Biochemist: How does a small helical binder grip a surface where greasy leucines sit among charged and polar side chains? That is the problem with this bacterial DUF4440 domain-containing protein.

Target: MNNDLNLVMLLERELLHPTTRANKQRIHALLSDDFQEVGASGQAFGKETVLAALPNESETTFSVHEMQAQQLSSDVILVTYRLEKHHAETMANSLRSSLWVRGSEHWKMRYHQGTLIR

Starting binder: MYEGFTEKEFEELYELASAFFDQPEADGFFNEKTFKVIYEVLADFIDGLTKEVFEEVVKRYLNQ

Predicted complex (target, then binder):
Amino acid sequence: MNNDLNLVMLLERELLHPTTRANKQRIHALLSDDFQEVGASGQAFGKETVLAALPNESETTFSVHEMQAQQLSSDVILVTYRLEKHHAETMANSLRSSLWVRGSEHWKMRYHQGTLIR
Amino acid sequence: MYEGFTEKEFEELYELASAFFDQPEADGFFNEKTFKVIYEVLADFIDGLTKEVFEEVVKRYLNQ
Repeated sequence: MNNDLNLVMLLERELLHPTTRANKQRIHALLSDDFQEVGASGQAFGKETVLAALPNESETTFSVHEMQAQQLSSDVILVTYRLEKHHAETMANSLRSSLWVRGSEHWKMRYHQGTLIR
Repeated sequence: MYEGFTEKEFEELYELASAFFDQPEADGFFNEKTFKVIYEVLADFIDGLTKEVFEEVVKRYLNQ
């Protein structure tokens, strides 16, 4: 098993952990400076927008399903999974994809996209 | 020997966990609160990981 694939899947799971999501410094360390996310509306968000939104996530929990990782090159890994997001009395399913890139020493998330299903 | 893990499986766990411990560059990552996060993330990823086995991984990492 490629150790980098497992490491990146662990980092993806860590980013979903409530304690990590409450830790701006840790999120800043795990996202590349040119990080971009595309939401269901088709709008792109940068790193600063993501960091500003994190404090407003009270009472949200996540369940990860069917996570897979694929090495696209020596320094690029694609992660895919299905995410159940529970907030208040609602649940939303989405398919998620993330690109992780390795700079000098550390893997950082470069790109994330979620697509709502059902 | 640790319950549910052969020596080979423990070595593979140790290598993965060590890489995870070494990944962060942010100040304060390696502390008591992040150990809890690390354990919970690893336990969700690796079937059968107990706190006892995780503590042995951490003990080895800190003594290297």

Structural biologist: Initially, two binder helices cover target L7, L10 and L11 and reach neighbours such as N6, E14 and H17. All structures and binding changes here come from computation rather than measurement.

Biochemist: Take the binder mutations E15Q, Q23P and F45K.

Structural biologist: E15 grazes target N3, Q23 contacts target L11, and F45 covers target N6, M9 and L10. The mutant is predicted to be strongly deleterious, with no reliable pose. Proline may disrupt the helix, and lysine may suit the greasy patch poorly.

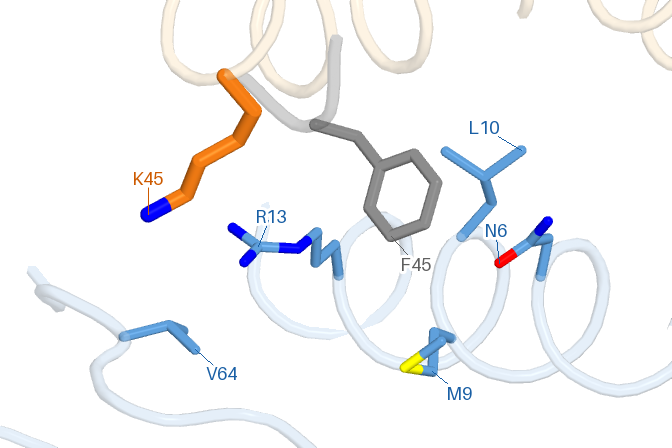
F45K overlaid on the parent pose near target N6, M9 and L10, with old side chain gray, new orange and target blue. These views use one predicted model apiece and draw its polar contacts as dashes; the discussion ignores those that don't recur across predictions.

Biochemist: What about F20L, Q23D and F45H?

Structural biologist: Besides those Q23 and F45 contacts, F20 spans target L7, L10, L11 and E14. This scores far below the parent sequence. No convincing pose emerges; shrinking F20 or putting charge beside target L11 could be responsible.

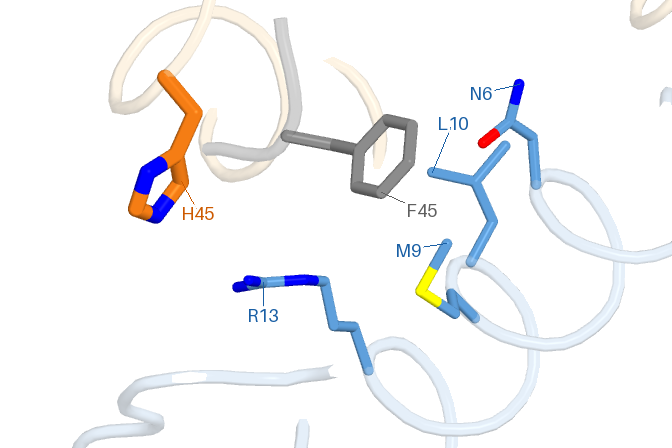
F45H overlaid on the parent pose near target N6, M9 and L10.

Biochemist: And F45H with F35Y?

Structural biologist: F35 has no steady contact, while F45 covers the same patch. The pair is predicted to be beneficial and becomes the parent sequence. H45 still packs against target M9 and L10 and hydrogen-bonds to N6, plausibly suiting that mixed surface, although binder D44's salt bridge with target R13 becomes simple packing. Y35 makes no lasting contact.

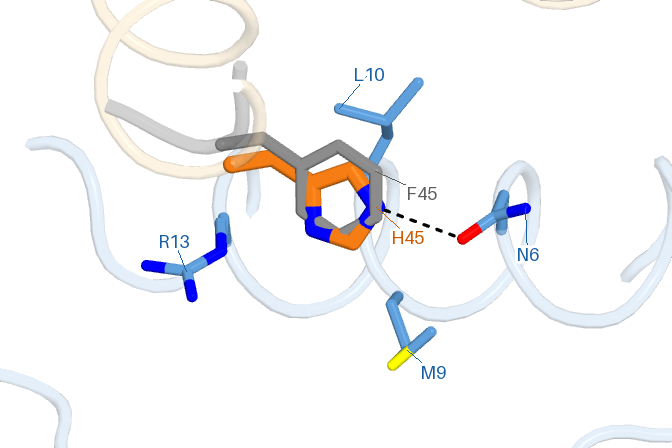
F45H beside target N6, M9, L10 and R13.

Biochemist: Q23I and L42M?

Structural biologist: Q23 now touches target L7 and L11; L42 touches target L10. The prediction is neutral, so the parent stays. Both keep those contacts, and I23 adds target H106 and a backbone hydrogen bond to R26. Binder P24 loses H106, perhaps offsetting that.

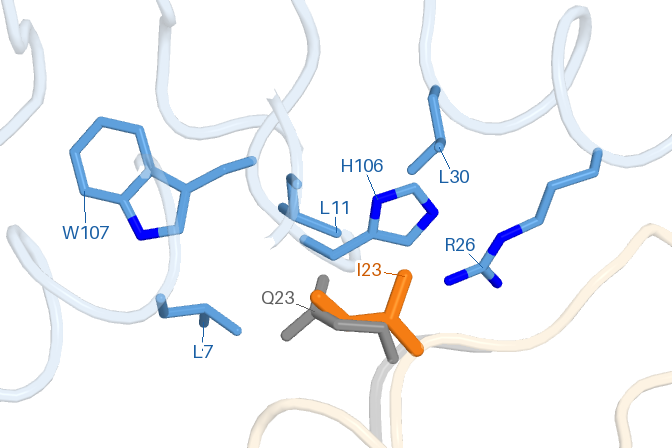
Q23I near target L7, L11, R26 and H106.

Biochemist: How about A19I with V41A?

Structural biologist: A19 brushes target L7, and V41 rests on target L10, R13 and E14. Together they are predicted to be severely deleterious, leaving the pose uncertain. Isoleucine may crowd the interface, or alanine leave a hollow.

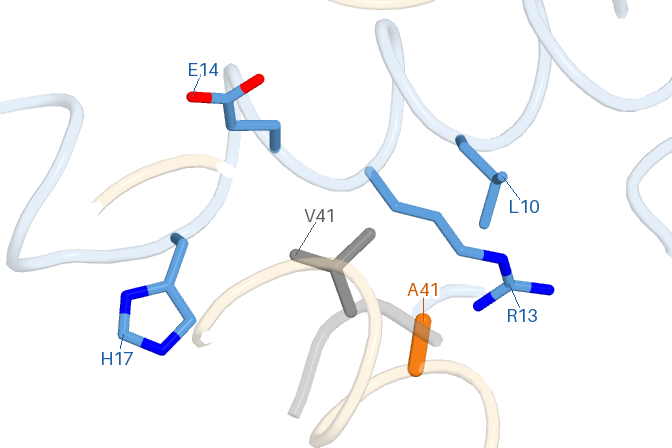
V41A overlaid on the parent pose near target L10, R13 and E14.

Biochemist: L16S and H45D?

Structural biologist: L16 lies against target N6, L7 and L10, while H45 bonds to N6 and covers M9 and L10. The mutant scores far below the parent and cannot be placed confidently. Small polar replacements probably strip cover from the target's leucines.

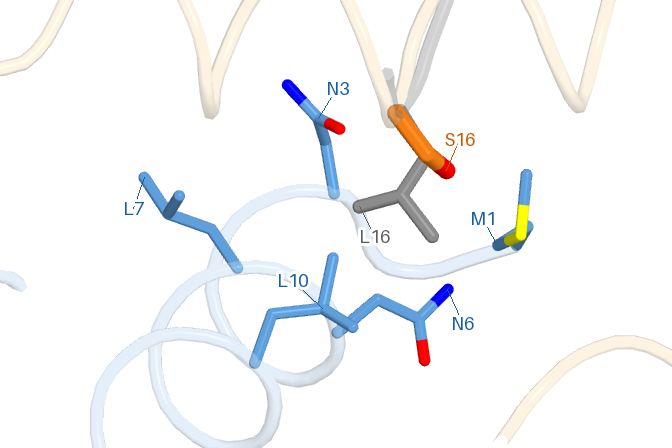
L16S near target N6, L7 and L10.

Biochemist: Consider E12A, E15A and E25I.

Structural biologist: These glutamates only skim target M1, N3 and R26, respectively. Replacing them is predicted to be strongly deleterious. The binder adopts another pose, with A12 on target L72. Losing surface charge may encourage this, though such faint original contacts explain little.

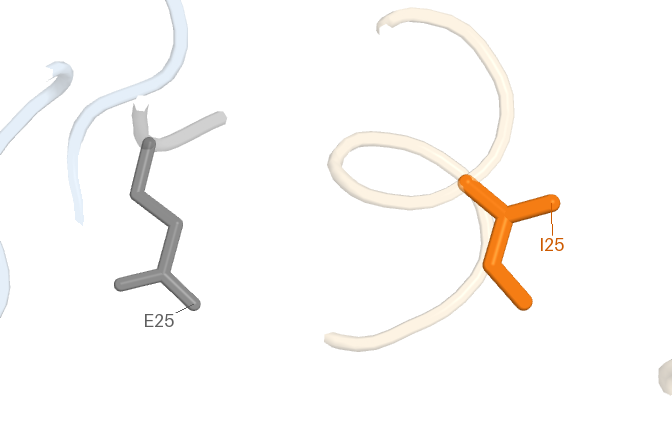
E25I, with the parent binder overlaid on the new pose.

Biochemist: What of E15Q, D27G and F29Y?

Structural biologist: E15 grazes target N3, D27 has no steady partner, and F29 brushes target E14 and R26. The mutant scores about level with the parent, which stands. Q15 still grazes N3 and the others make no stable contact, so little seems at stake.

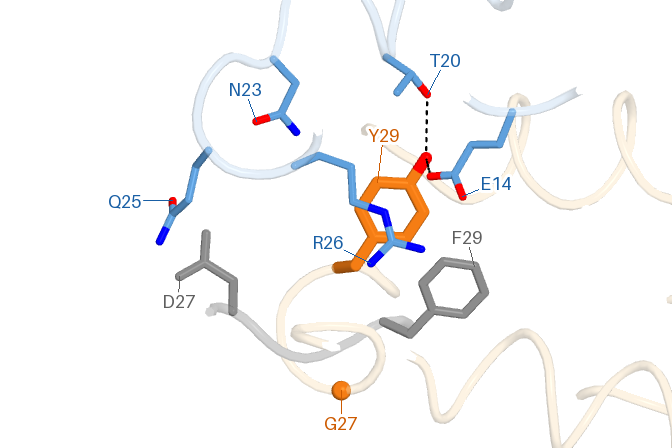
F29Y and D27G near target E14, T20 and R26.

Biochemist: And A26T with D27G?

Structural biologist: A26 rests on target Q25; D27 is unengaged. This is predicted to be neutral and is not kept. T26 only skims target Q25 and A29, apparently adding little.

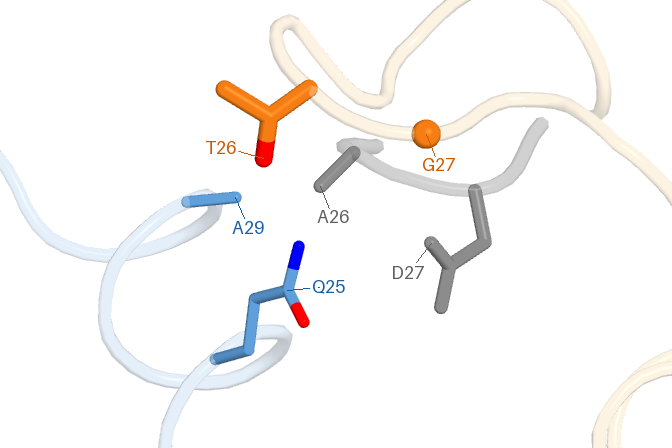
A26T and D27G near target Q25 and A29.

Biochemist: F20Y and P24Y?

Structural biologist: F20 spans the target's leucines and E14; P24 touches target H106 and hydrogen-bonds through its backbone to R26. The mutant scores above the parent and replaces it. Both tyrosines hydrogen-bond to target E14, Y20 keeps the leucine contacts, and binder Q23 now bonds to the backbone of target W107. Satisfying a carboxylate while retaining aromatic packing probably helps, though neither mutation is isolated.

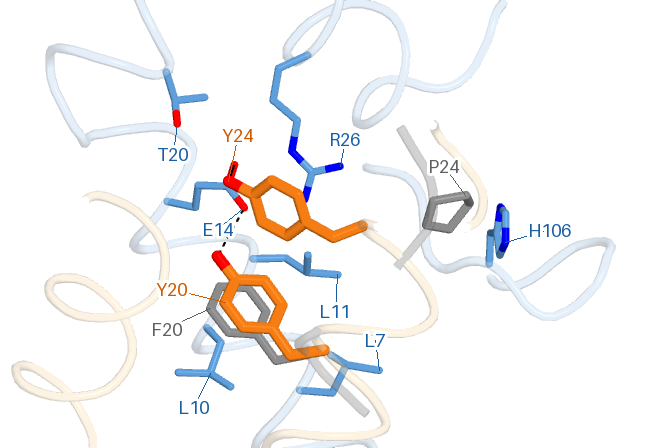
F20Y and P24Y near target L10, L11, E14 and R26.

Biochemist: V41I and V57L?

Structural biologist: V41 sits on target L10 and E14, while V57 has no steady contact. The pair is predicted to be deleterious. I41 additionally reaches target H17, so contacts alone don't explain it; crowding there, or within the binder at L57, is possible.

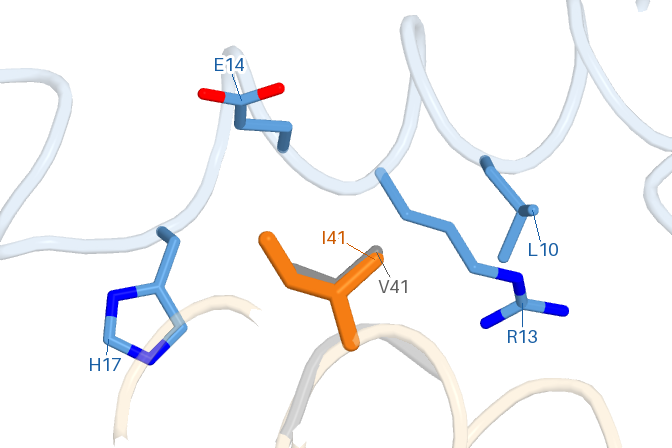
V41I beside target L10, E14 and H17.

Biochemist: Y24Q, A26K and E40V?

Structural biologist: Y24 engages target E14 and R26, A26 touches target H106, and E40 hydrogen-bonds to target H17. The predicted effect is neutral, leaving the parent unchanged. Q24 keeps the E14 bond, K26 stays on H106, and V40 packs against H17, suggesting some latitude here.

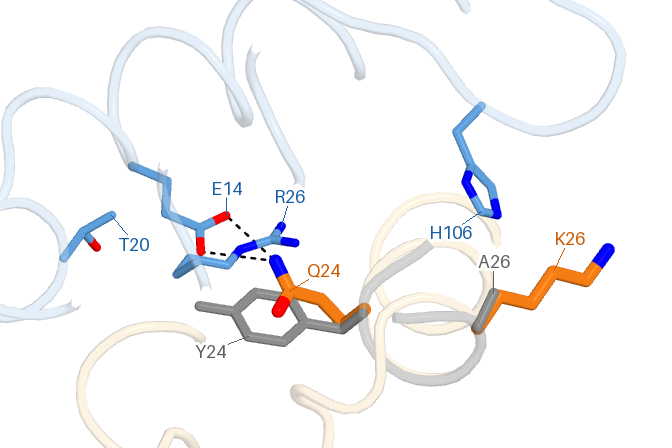
Y24Q and A26K near target E14, R26 and H106.

Biochemist: What about Y24N, F29Y and K51E?

Structural biologist: Y24 bonds to target E14, F29 now leans on target Q25 and R26, and K51 has no steady partner. The combination is predicted to be beneficial and is carried forward. N24 barely reaches the target, but Y29 settles against target E14, T20 and R26, hydrogen-bonding to T20. Y29 found no such seat earlier, so its surroundings probably matter, perhaps including position 24.

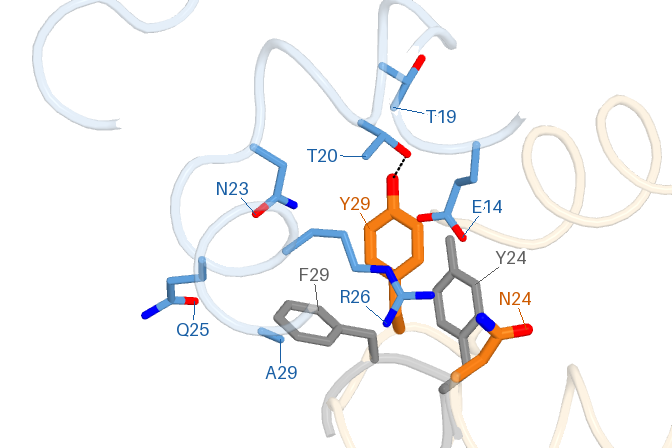
F29Y and Y24N near target E14, T20 and R26.

Biochemist: N24L, V41T and V53A?

Structural biologist: N24 skims target E14 and R26, V41 contacts target L10 and E14, and V53 is unengaged. This scores about the same as the parent, which remains. L24 stays peripheral, while T41 keeps valine's contacts and adds target R13, probably because their shapes are similar.

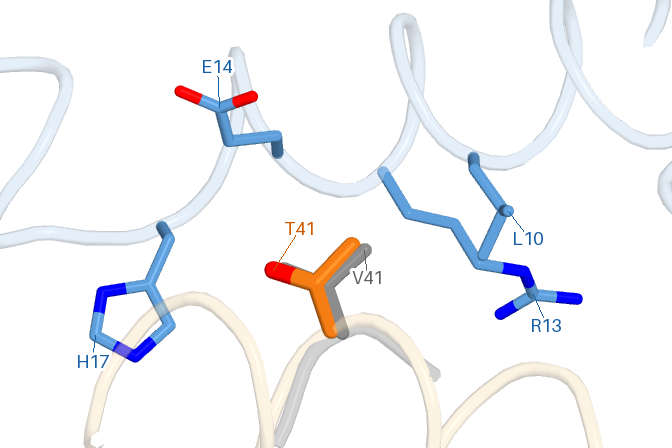
V41T beside target L10, R13 and E14.

Biochemist: Q23L, V37T and L42Y?

Structural biologist: Q23 touches target L11 and H106 and bonds to the W107 backbone. V37 covers target H17 and T19, and L42 meets target L10. The mutant falls far below the parent in score. T37 and Y42 keep their partners, but L23 loses L11 and the hydrogen bond. That may matter more now than when Q23I was tolerated, or Y42 may be too bulky.

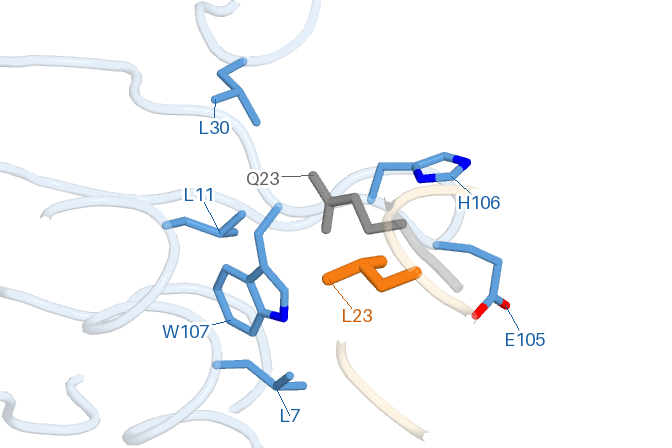
Q23L near target L11, H106 and W107.

Biochemist: E15Q with D27N?

Structural biologist: E15 grazes target N3, while D27 now forms a salt bridge with target R26 and touches A29. The pair is predicted to be deleterious. N27 loses both, and binder Y29 leaves target E14 and T20. The charge probably steadies this loop region; D27 had no partner in the parent that tolerated glycine.

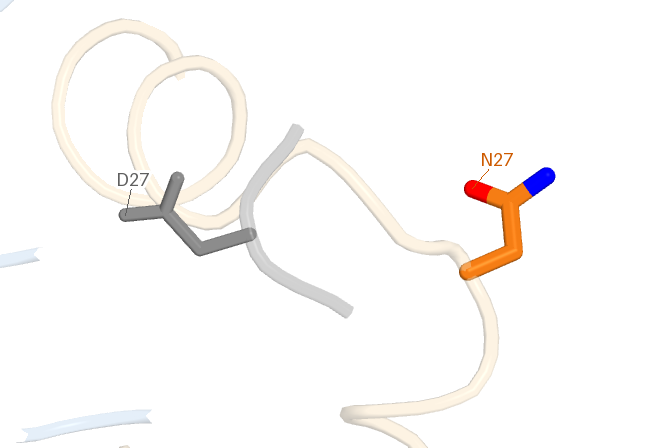
D27N, with the parent binder overlaid on the new pose.

Biochemist: E15Q, A26F and Y29F?

Structural biologist: E15 and A26 brush target N3 and H106, respectively; Y29 bonds to target T20. This mutant scores below the parent. Neither phenylalanine makes steady contact, and binder D27 loses its salt bridge. The missing hydroxyl is a plausible cause, though F26 could contribute.

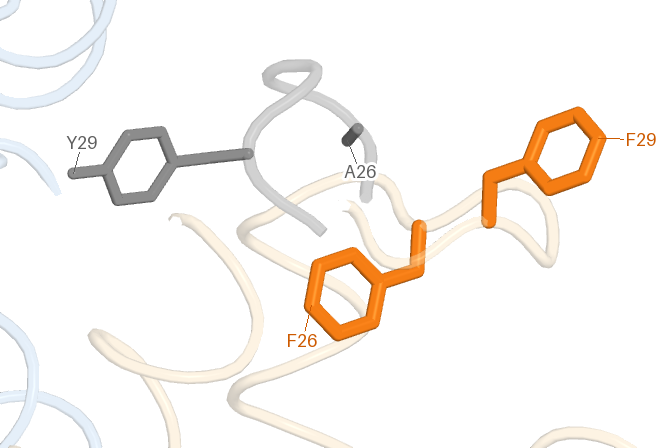
Y29F and A26F, with the parent binder overlaid on the new pose.

Biochemist: L16F, A26E and Y29A?

Structural biologist: L16 covers target N6, L7 and L10, A26 skims target H106, and Y29 contacts target E14, T20 and R26. The prediction is strongly deleterious. F16 loses L7, and A29 retains only R26. Binder E26 bonds to H106 but approaches the like-charged target E105. Lost packing and repulsion may both count.

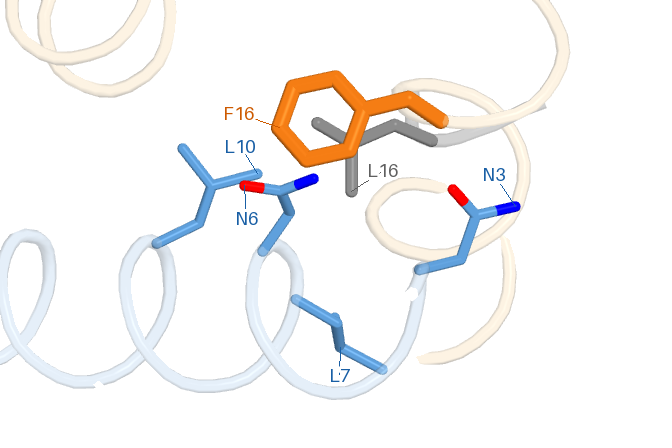
L16F near target N6, L7 and L10.

Biochemist: And L16W, L42V and H45N?

Structural biologist: All three original residues touch target L10, with L16 also on L7 and H45 on N6 and M9. The mutant scores far below the parent. W16 loses L7, V42 hardly reaches L10, and N45 keeps only L10. The fit around that leucine probably suffers.

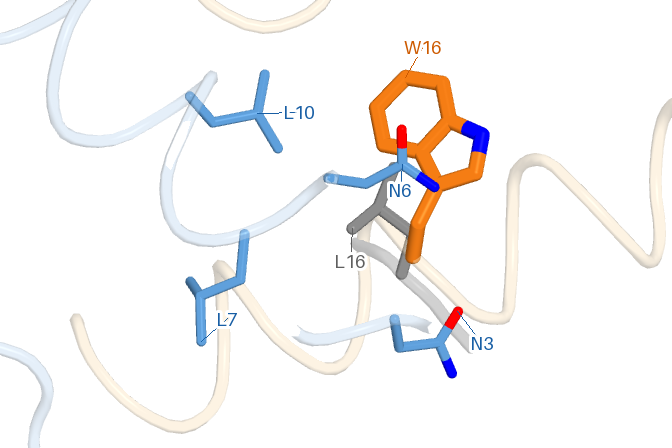
L16W near target N6, L7 and L10.

Biochemist: Which design comes out best overall?

Structural biologist: The one carrying F20Y, P24N, F29Y, F35Y, F45H and K51E. It scores far above the start, with a confidently predicted interface.

Final binder: MYEGFTEKEFEELYELASAYFDQNEADGYFNEKTYKVIYEVLADHIDGLTEEVFEEVVKRYLNQ

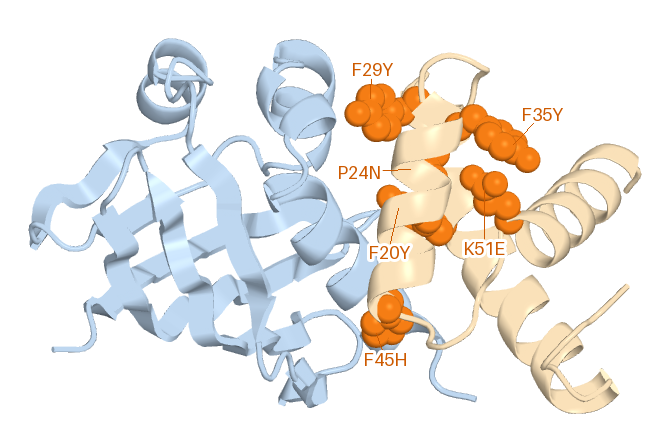
The final complex, with target pale blue, binder pale orange and changed side chains as orange spheres.

Biochemist: So what does this target want?

Structural biologist: The predictions favor close hydrophobic packing bordered by matched polar groups. Binder L16, Y20, V41 and L42 cover the target's leucines. Leucine suits position 16, a small branched side chain suits 41, and leucine or methionine suits 42.

Rings that also hydrogen-bond are favored: binder Y20 to target E14, Y29 to target T20, and H45 to target N6. Around them, binder Q23 bonds to the backbone of target W107, D27 pairs with target R26, and V37 and E40 meet target H17. Position 24 appears more forgiving.

The predictions argue against serine or large aromatics at 16, lysine or aspartate at 45, removing the hydroxyl at 29 or the paired charge at 27, and stripping the first helix's glutamates together. Since mutations come in groups, each individual preference remains an inference.